# Shaping a minibinder against a DUF2255 family protein

Our target was a DUF2255 family protein from a Chloroflexota bacterium.

Target sequence: MTERFPADIQALLAQAEEIEIVTSEHDQGPRHVTIIWPVVDDQGHVLVRSVRGTRGRWFREAVANPSVAILVDGREIPATALVATDEERVAAASRGYRSKYPPGPSVDAMLRDRVLGTTLELVPR

Starting binder: MTDAEVLRREVERSQAEAMAARGDAERARALKQAKNLLRQLRLFLSDIDDDSAEDREERRALEELEREQRRAIRKFFGEEYLDR

Predicted structure:
Amino acid sequence: MTERFPADIQALLAQAEEIEIVTSEHDQGPRHVTIIWPVVDDQGHVLVRSVRGTRGRWFREAVANPSVAILVDGREIPATALVATDEERVAAASRGYRSKYPPGPSVDAMLRDRVLGTTLELVPR
Amino acid sequence: MTDAEVLRREVERSQAEAMAARGDAERARALKQAKNLLRQLRLFLSDIDDDSAEDREERRALEELEREQRRAIRKFFGEEYLDR
């Protein structure tokens, strides 16, 4: 069920500093495109987080409607958004943000306790 | 401190470092930091929706900071470093 993206897609997402996620409240609703920062852990999990936590519309929409899409390198890649409820994926996302991005306000914000619960894994759809 | 207030301080610091940079190494570092800050501004700005007056106010403040940071990169380093 929750397969990993192909290796070339994982590499693309690991290298991209920013991507866009396409979300909507429901499949027939307006689509919203948001810049987000992806990390890929050592097991190939694609993990994302809202820098503003639950205030991020894209996060709320992805929870309400997990049928999302990734826009990267001119490609639209269908994905399912899964809330990461386990400590391992949440910790992996935090390690990824610390290692992939230079220090600064956004990385600091991504590591705050109040946003950890907005960690999502993106899987192929 | 709000995210916009934190980012404003960082924009001011980035501009001061750009103005003070001497030689290739300091200028390269200042440029890299300025571009990283611009990406951080874009991340916050993109995450904001317009559902409340508070969010609209914060969006406006962040949009102003993004424009200021773009102008600073253009002024101190050149147009070619925007969107690259």

Nothing here was measured: every structure and every outcome came from a computational prediction.

## Around target Val51 and Pro105

We began with the starting binder as the current lead and a mutant carrying F44L and D49N. Binder Phe44 had rested against target Val51, Ser106 and Ala109, while Asp49 lay against Arg57 and paired with Arg60. For this mutant, predicted association was disfavored relative to the current lead. Leu44 reached only Val51, and Asn49 merely grazed target Arg52 and Arg57. The smaller side chain, the missing charge, or both could have been responsible.

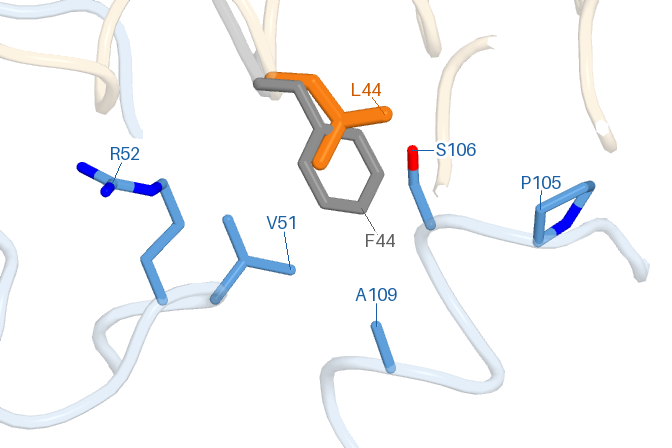
F44L beside target Val51, Ser106 and Ala109, with the old side chain gray, the new one orange and target residues blue. The close-ups each come from a single predicted structure, whose polar contacts are dashed; the text counts only contacts that most of the models share.

Next came L7Y with D47W. Binder Leu7 had touched target Pro105; Asp47 had hydrogen-bonded to target Ser50 and Trp58, leaned on Val51 and formed a salt bridge with Arg52. Predicted affinity decreased sharply. Tyr7 added hydrogen bonds to target Ser106, but the binder shifted, leaving Trp47 against target Trp37, Val51 and Ser106. Tryptophan may have been too large for the aspartate's niche, though the pairing left that unproven.

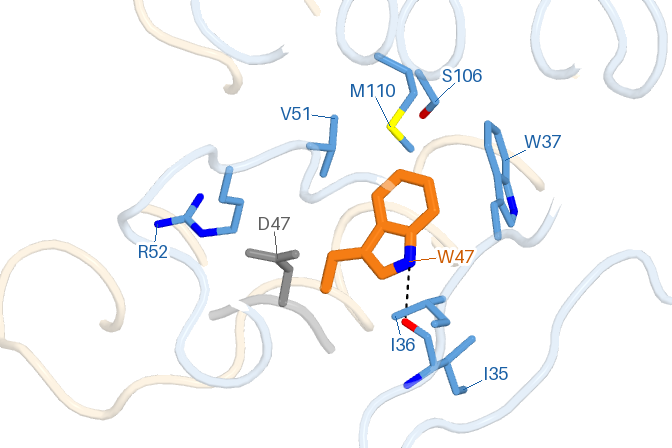
D47W among target Ile35, Trp37, Val51 and Arg52.

V6F and R39K changed binder Val6, which sat on target Pro105, and Arg39, which lay along target Glu17 in a salt bridge. When they were introduced, modelled binding declined steeply. Lys39 kept the bridge without the packing, Phe6 only brushed target Arg112, and binder Asp3 and Leu7 lost their contacts. Perhaps the ring unseated the first helix, or lysine offered too little surface.

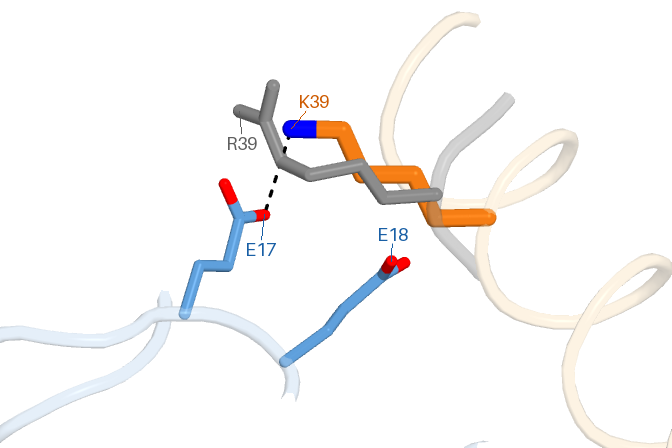
R39K next to target Glu17 and Glu18.

N36E and F44Y replaced binder Asn36, on target Pro102, and Phe44, on Val51, Ser106 and Ala109. We would expect this mutant to bind more weakly than the current lead. Glu36 hydrogen-bonded to target Ser106 but came near the like-charged Glu17, a plausible source of repulsion. Tyr44 lay against target Val51 and Arg52, and binder Val6 and Leu7 left Pro105.

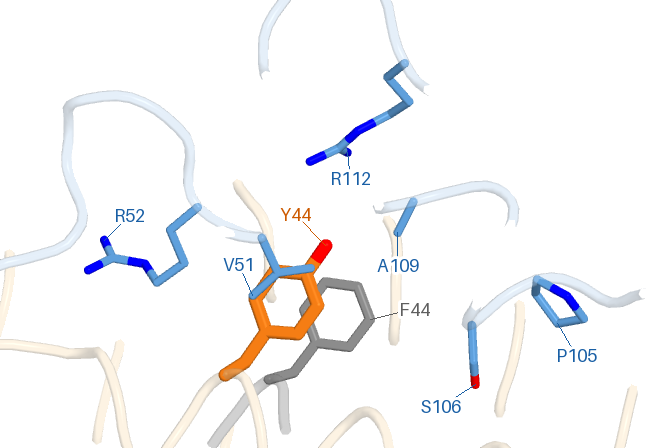
F44Y with target Val51, Arg52, Ser106, Ala109 and Arg112.

What about F44Y alone, replacing that same ring on target Val51, Ser106 and Ala109? The interface was predicted to become weaker. Tyrosine again traded Ser106 and Ala109 for Arg52, and binder Val6 and Leu7 again came off target Pro105. In this background, accommodating the hydroxyl seemed to cost the first helix some of its grip.

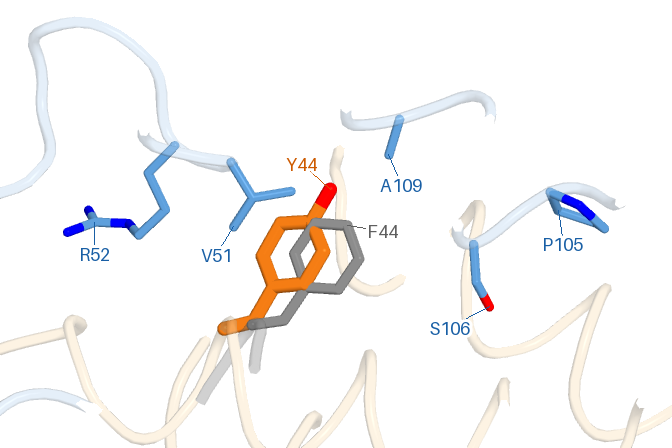
F44Y with target Val51, Arg52, Pro105, Ser106 and Ala109.

## The charged edges and target Ser106

R39K and D55Y altered two sets of salt bridges, from binder Arg39 to target Glu17 and from binder Asp55 to target Arg52 and Arg55. For this mutant, computed association was strongly disfavored. Lys39 still paired with Glu17, but Tyr55 found no lasting partner, and binder Asp47 also lost its bridge to Arg52. Removing an acid beside two arginines probably hurt, although the lysine may have contributed.

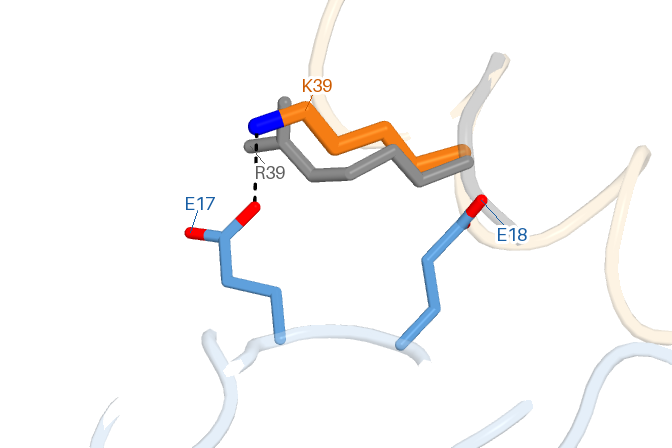
R39K facing target Glu17 and Glu18.

Then came R42E and F44K. Binder Arg42 had paired with target Glu18, and Phe44 had covered the patch around target Val51. Predicted affinity fell far below that of the current lead. The binder moved, Glu42 made no stable contact, and Lys44 retained only Val51. Both mutations looked unsuitable: one offered an acid to an acid, and the other put a charge on a largely nonpolar patch.

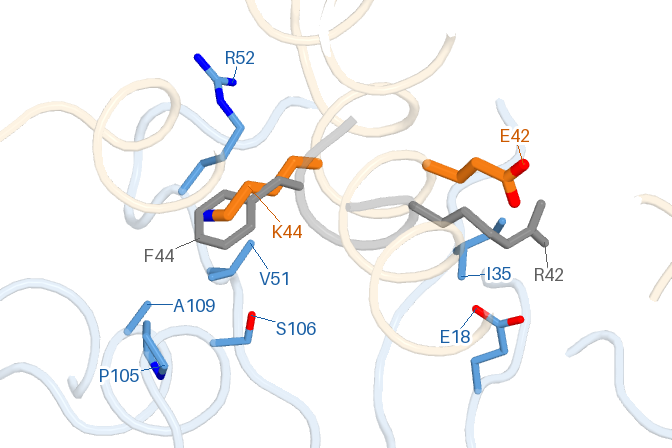
R42E and F44K near target Glu18, Ile35 and Val51.

Q40P and D55T followed. Binder Gln40 had nestled against target Trp37, Gly104 and Ser106, hydrogen-bonding to the serine, while Asp55 held target Arg52 and Arg55. When these mutations went in, predicted binding declined greatly. Pro40 merely rested on Ser106, and Thr55 held neither arginine. Proline cannot donate hydrogen bonds and tends to bend helices, which may have compounded the lost charge.

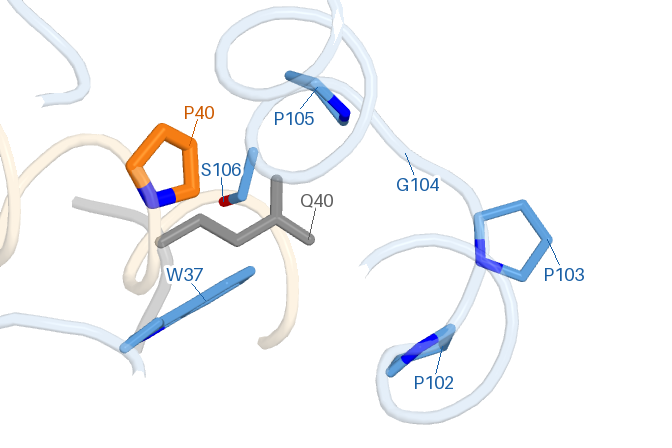
Q40P beside target Trp37, Gly104 and Ser106.

## Between target Ile35 and Arg52

S46H and D47Y changed two neighbors: binder Ser46, which hydrogen-bonded to the backbone of target Ile35, and Asp47, among target Ser50, Val51, Arg52 and Trp58. This mutant was expected to bind far more weakly than the current lead. It could not be placed reliably on the target, so we had no new contacts to interpret. Crowding by two rings was a reasonable guess.

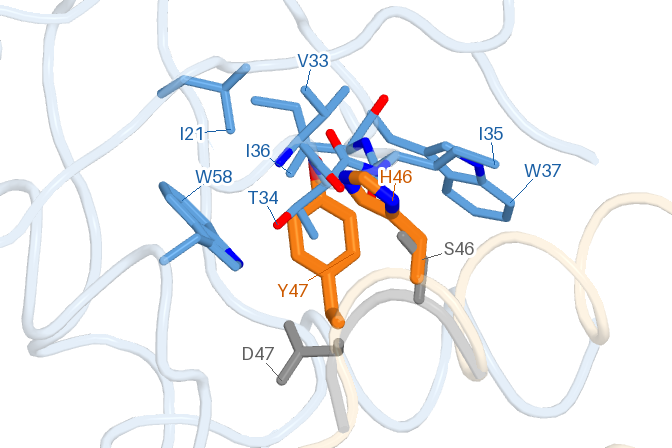
S46H and D47Y, overlaid on the earlier design's pose, near target Thr34, Ile35 and Trp58.

D47N replaced that same aspartate, the partner of target Ser50, Arg52 and Trp58, with its amide. Under this mutation, the modelled interface became stronger, and the mutant became the current lead. Asn47 gave up the salt bridge and the Ser50 bond, kept its other contacts with Val51, Arg52 and Trp58, and gained a hydrogen bond to the backbone of target Ile35. Binder Leu43 also reached target Met110. An amide can donate as well as accept hydrogen bonds, which apparently suited this niche better than a charge did.

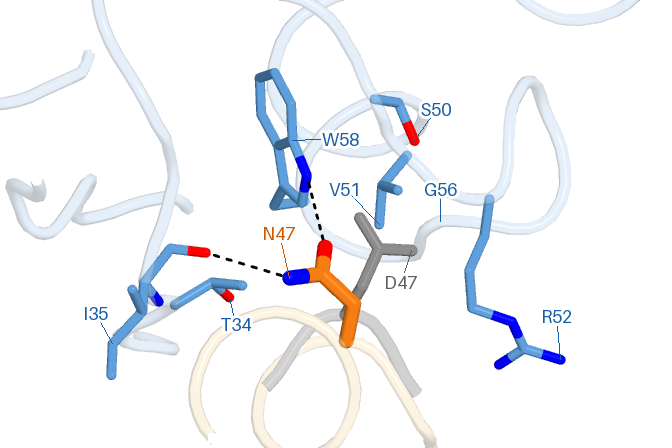
D47N among target Ile35, Ser50, Val51, Arg52 and Trp58.

## Along the target's Pro102 to Val107 stretch

With Asn47 in place, L7F and F44Y changed binder Leu7, on target Pro105, and Phe44, now on Val51, Pro105, Ser106 and Ala109. For this mutant, predicted association was favored over the current lead, and both mutations were carried forward. Phe7 stayed on Pro105, joined by binder Leu37, while Tyr44 lay against target Val51 and Arg52. Binder Asn36 and Gln40 gained hydrogen bonds to the target backbone at Pro103 and Pro102, respectively.

Remember that F44Y alone had fared worse. Aromatic rings stack well on proline, so Phe7 may have anchored the first helix, or Asn47 may have changed how the tyrosine fitted. No mutant separated these possibilities.

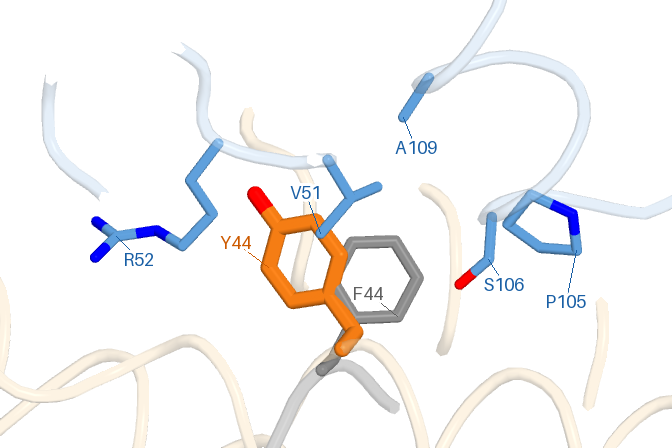
F44Y near target Val51, Arg52 and Pro105.

L37W and R42L replaced binder Leu37, on target Pro105, and Arg42, which touched target Ile35 and paired with Glu18. Computed affinity decreased sharply relative to the current lead. The new tryptophan spread across target Pro103, Gly104 and Pro105, but Leu42 had no consistent partner, and binder Leu43 slipped off target Val51. As with R42E, losing the arginine was a likely cost, though it was never tested alone.

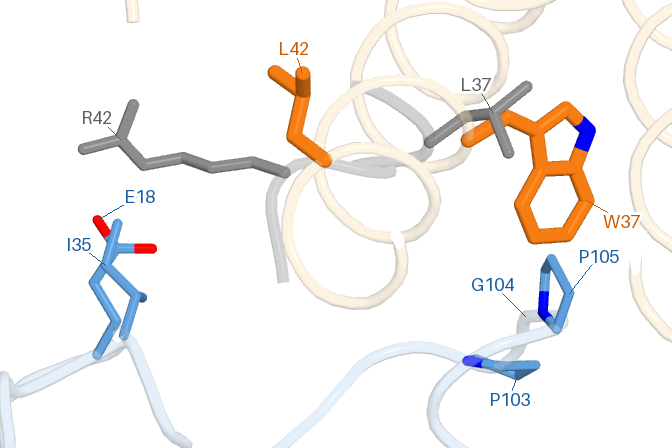
L37W and R42L with target Glu18, Ile35, Pro103 and Pro105.

V6I added a carbon to binder Val6, which sat on target Pro105. When it was introduced, predicted binding held steady, and the current lead stayed. Ile6 only skimmed target Pro105 and Arg112, suggesting that close packing here contributed little in this background.

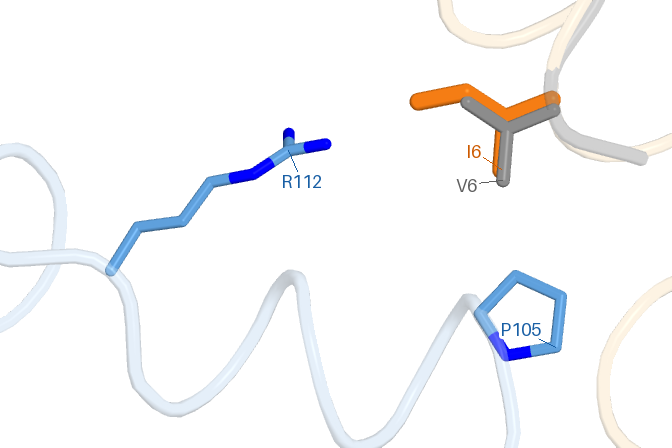
V6I near target Pro105 and Arg112.

Next were E10A and Q40H. Binder Glu10 had touched target Pro105; Gln40 had lain against target Trp37, Gly104 and Ser106 and bonded to the backbone of Pro102, Ser106 and Val107. We would expect this mutant to bind about as tightly as the current lead, which was retained. Ala10 still reached Pro105, so the long acid seemed dispensable. His40 kept the Pro102 and Ser106 bonds and added packing against Pro105 and Val107.

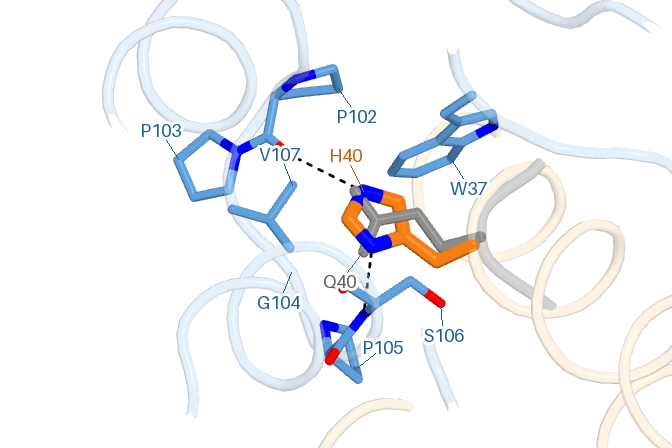
Q40H among target Trp37, Pro102, Ser106 and Val107.

Q40H then came alone, replacing the glutamine between target Trp37 and that stretch of backbone. The modelled interface became neither stronger nor weaker, and glutamine stayed. Histidine made the same contacts as before, without the hydrogen bond to target Val107, and binder Asn36 lost its bond to Pro103. Extra packing plausibly offset those losses.

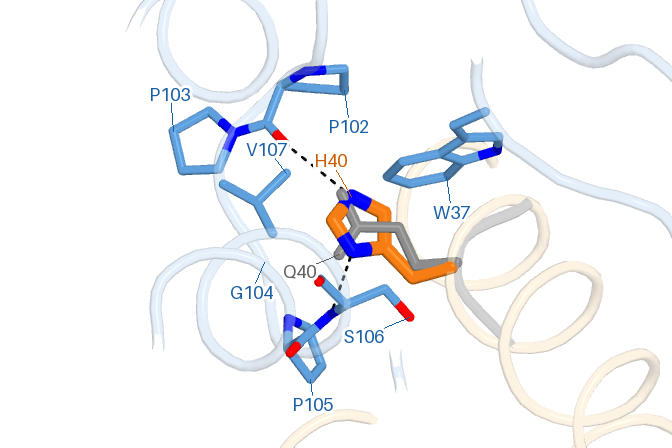
Q40H beside target Pro102, Pro103, Pro105 and Val107.

D3M with Q40H changed binder Asp3, the salt-bridge partner of target Arg112, along with the glutamine on target Ser106. For this mutant, predicted association was on par with the current lead, and neither mutation was kept. Met3 settled on target Pro105, His40 behaved as before, and binder Glu58 lost a bridge to target Arg52. Those two salt bridges appeared to be replaceable.

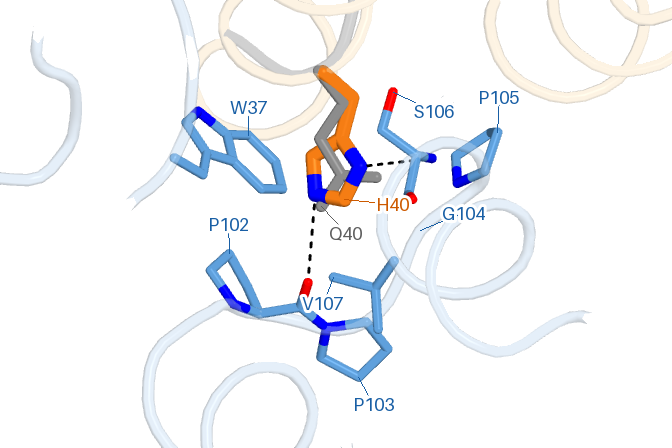
Q40H with target Trp37, Gly104, Pro105 and Ser106.

## Around target Trp37

L43P changed binder Leu43, which sat among target Ile35, Ile36, Trp37 and Val51. Predicted affinity dropped far below that of the current lead. Pro43 touched only Trp37, and binder Asp3 and Glu58 lost their salt bridges. This single mutation probably did two kinds of damage, uncovering a hydrophobic patch and distorting the second helix.

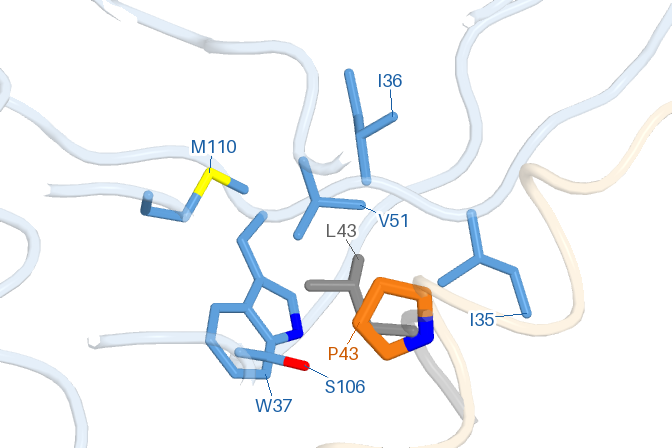
L43P against target Ile35, Ile36, Trp37 and Val51.

R9A and Q40H involved binder Arg9, which had no persistent target contact, and Gln40, against target Trp37, Gly104 and Ser106. With both introduced, computed binding held steady, leaving the current lead in place. Ala9 likewise stayed clear of the target, and His40 repeated its earlier contacts, consistent with two neutral mutations.

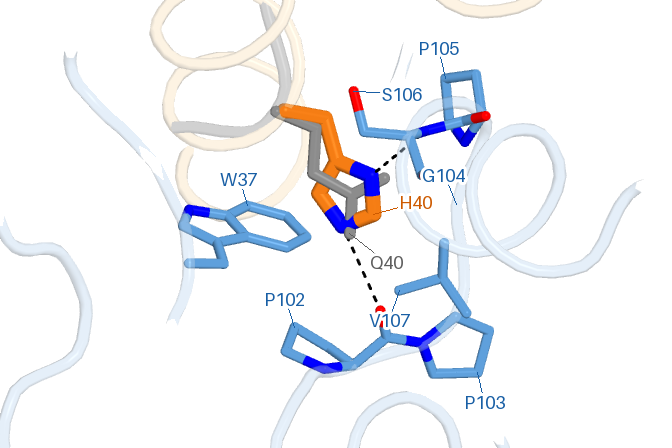
Q40H near target Trp37, Pro102 and Ser106.

D3Y and Q40D replaced binder Asp3, paired with target Arg112, and Gln40, bonded to the backbone of target Pro102, Ser106 and Val107. This mutant was expected to bind more weakly than the current lead. Tyr3 rested on target Ala109, while Asp40 held Ser106 but lost the Pro102 and Val107 bonds. Since position 3 had tolerated methionine, the likelier cause was aspartate, which is shorter and cannot donate side-chain hydrogen bonds, although tyrosine could not be excluded.

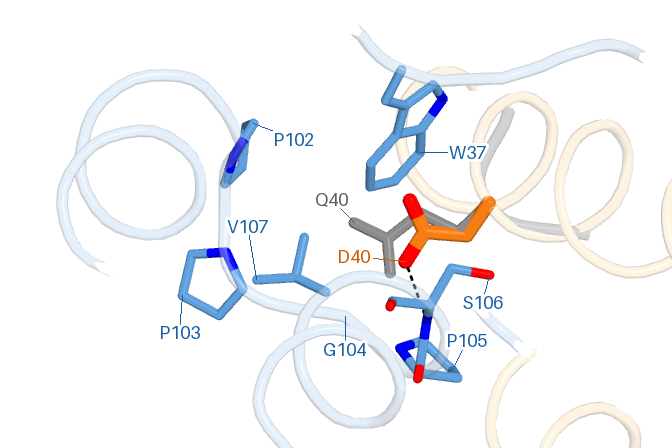
Q40D among target Trp37, Pro102, Ser106 and Val107.

## The whole interface

The best design carried L7F, F44Y and D47N. It was predicted to bind far better than the starting binder, with a confidently modelled interface.

Final binder: MTDAEVFRREVERSQAEAMAARGDAERARALKQAKNLLRQLRLYLSNIDDDSAEDREERRALEELEREQRRAIRKFFGEEYLDR

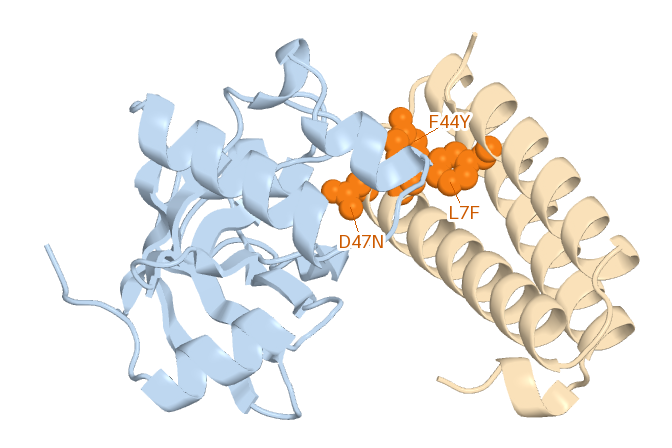
The final complex, with the target pale blue, the binder pale orange, and L7F, F44Y and D47N as orange spheres.

So what did this target want? The predictions favored an interface carried by the binder's second helix. That meant a hydrophobic leucine at 43 against target Ile35, Ile36, Trp37 and Val51, and a small neutral amide at 47 linking the Ile35 backbone to Trp58. Position 40 did best with a hydrogen-bond donor, glutamine or histidine, that could reach the backbone of target Pro102.

Around that center, they favored binder arginines at 39 and 42 facing target Glu17 and Glu18, and an acid at 55 facing target Arg52 and Arg55, although this evidence came from paired mutations. They also favored a ring at 44 on target Val51, with tyrosine succeeding only alongside binder Asn47 and Phe7, the latter on target Pro105. Binder positions 3, 9 and 10 left some freedom.

The predictions argued against proline in the second helix, bulky rings around position 47, acids at 36 or 40, and giving up the complementary charges at 42 and 55.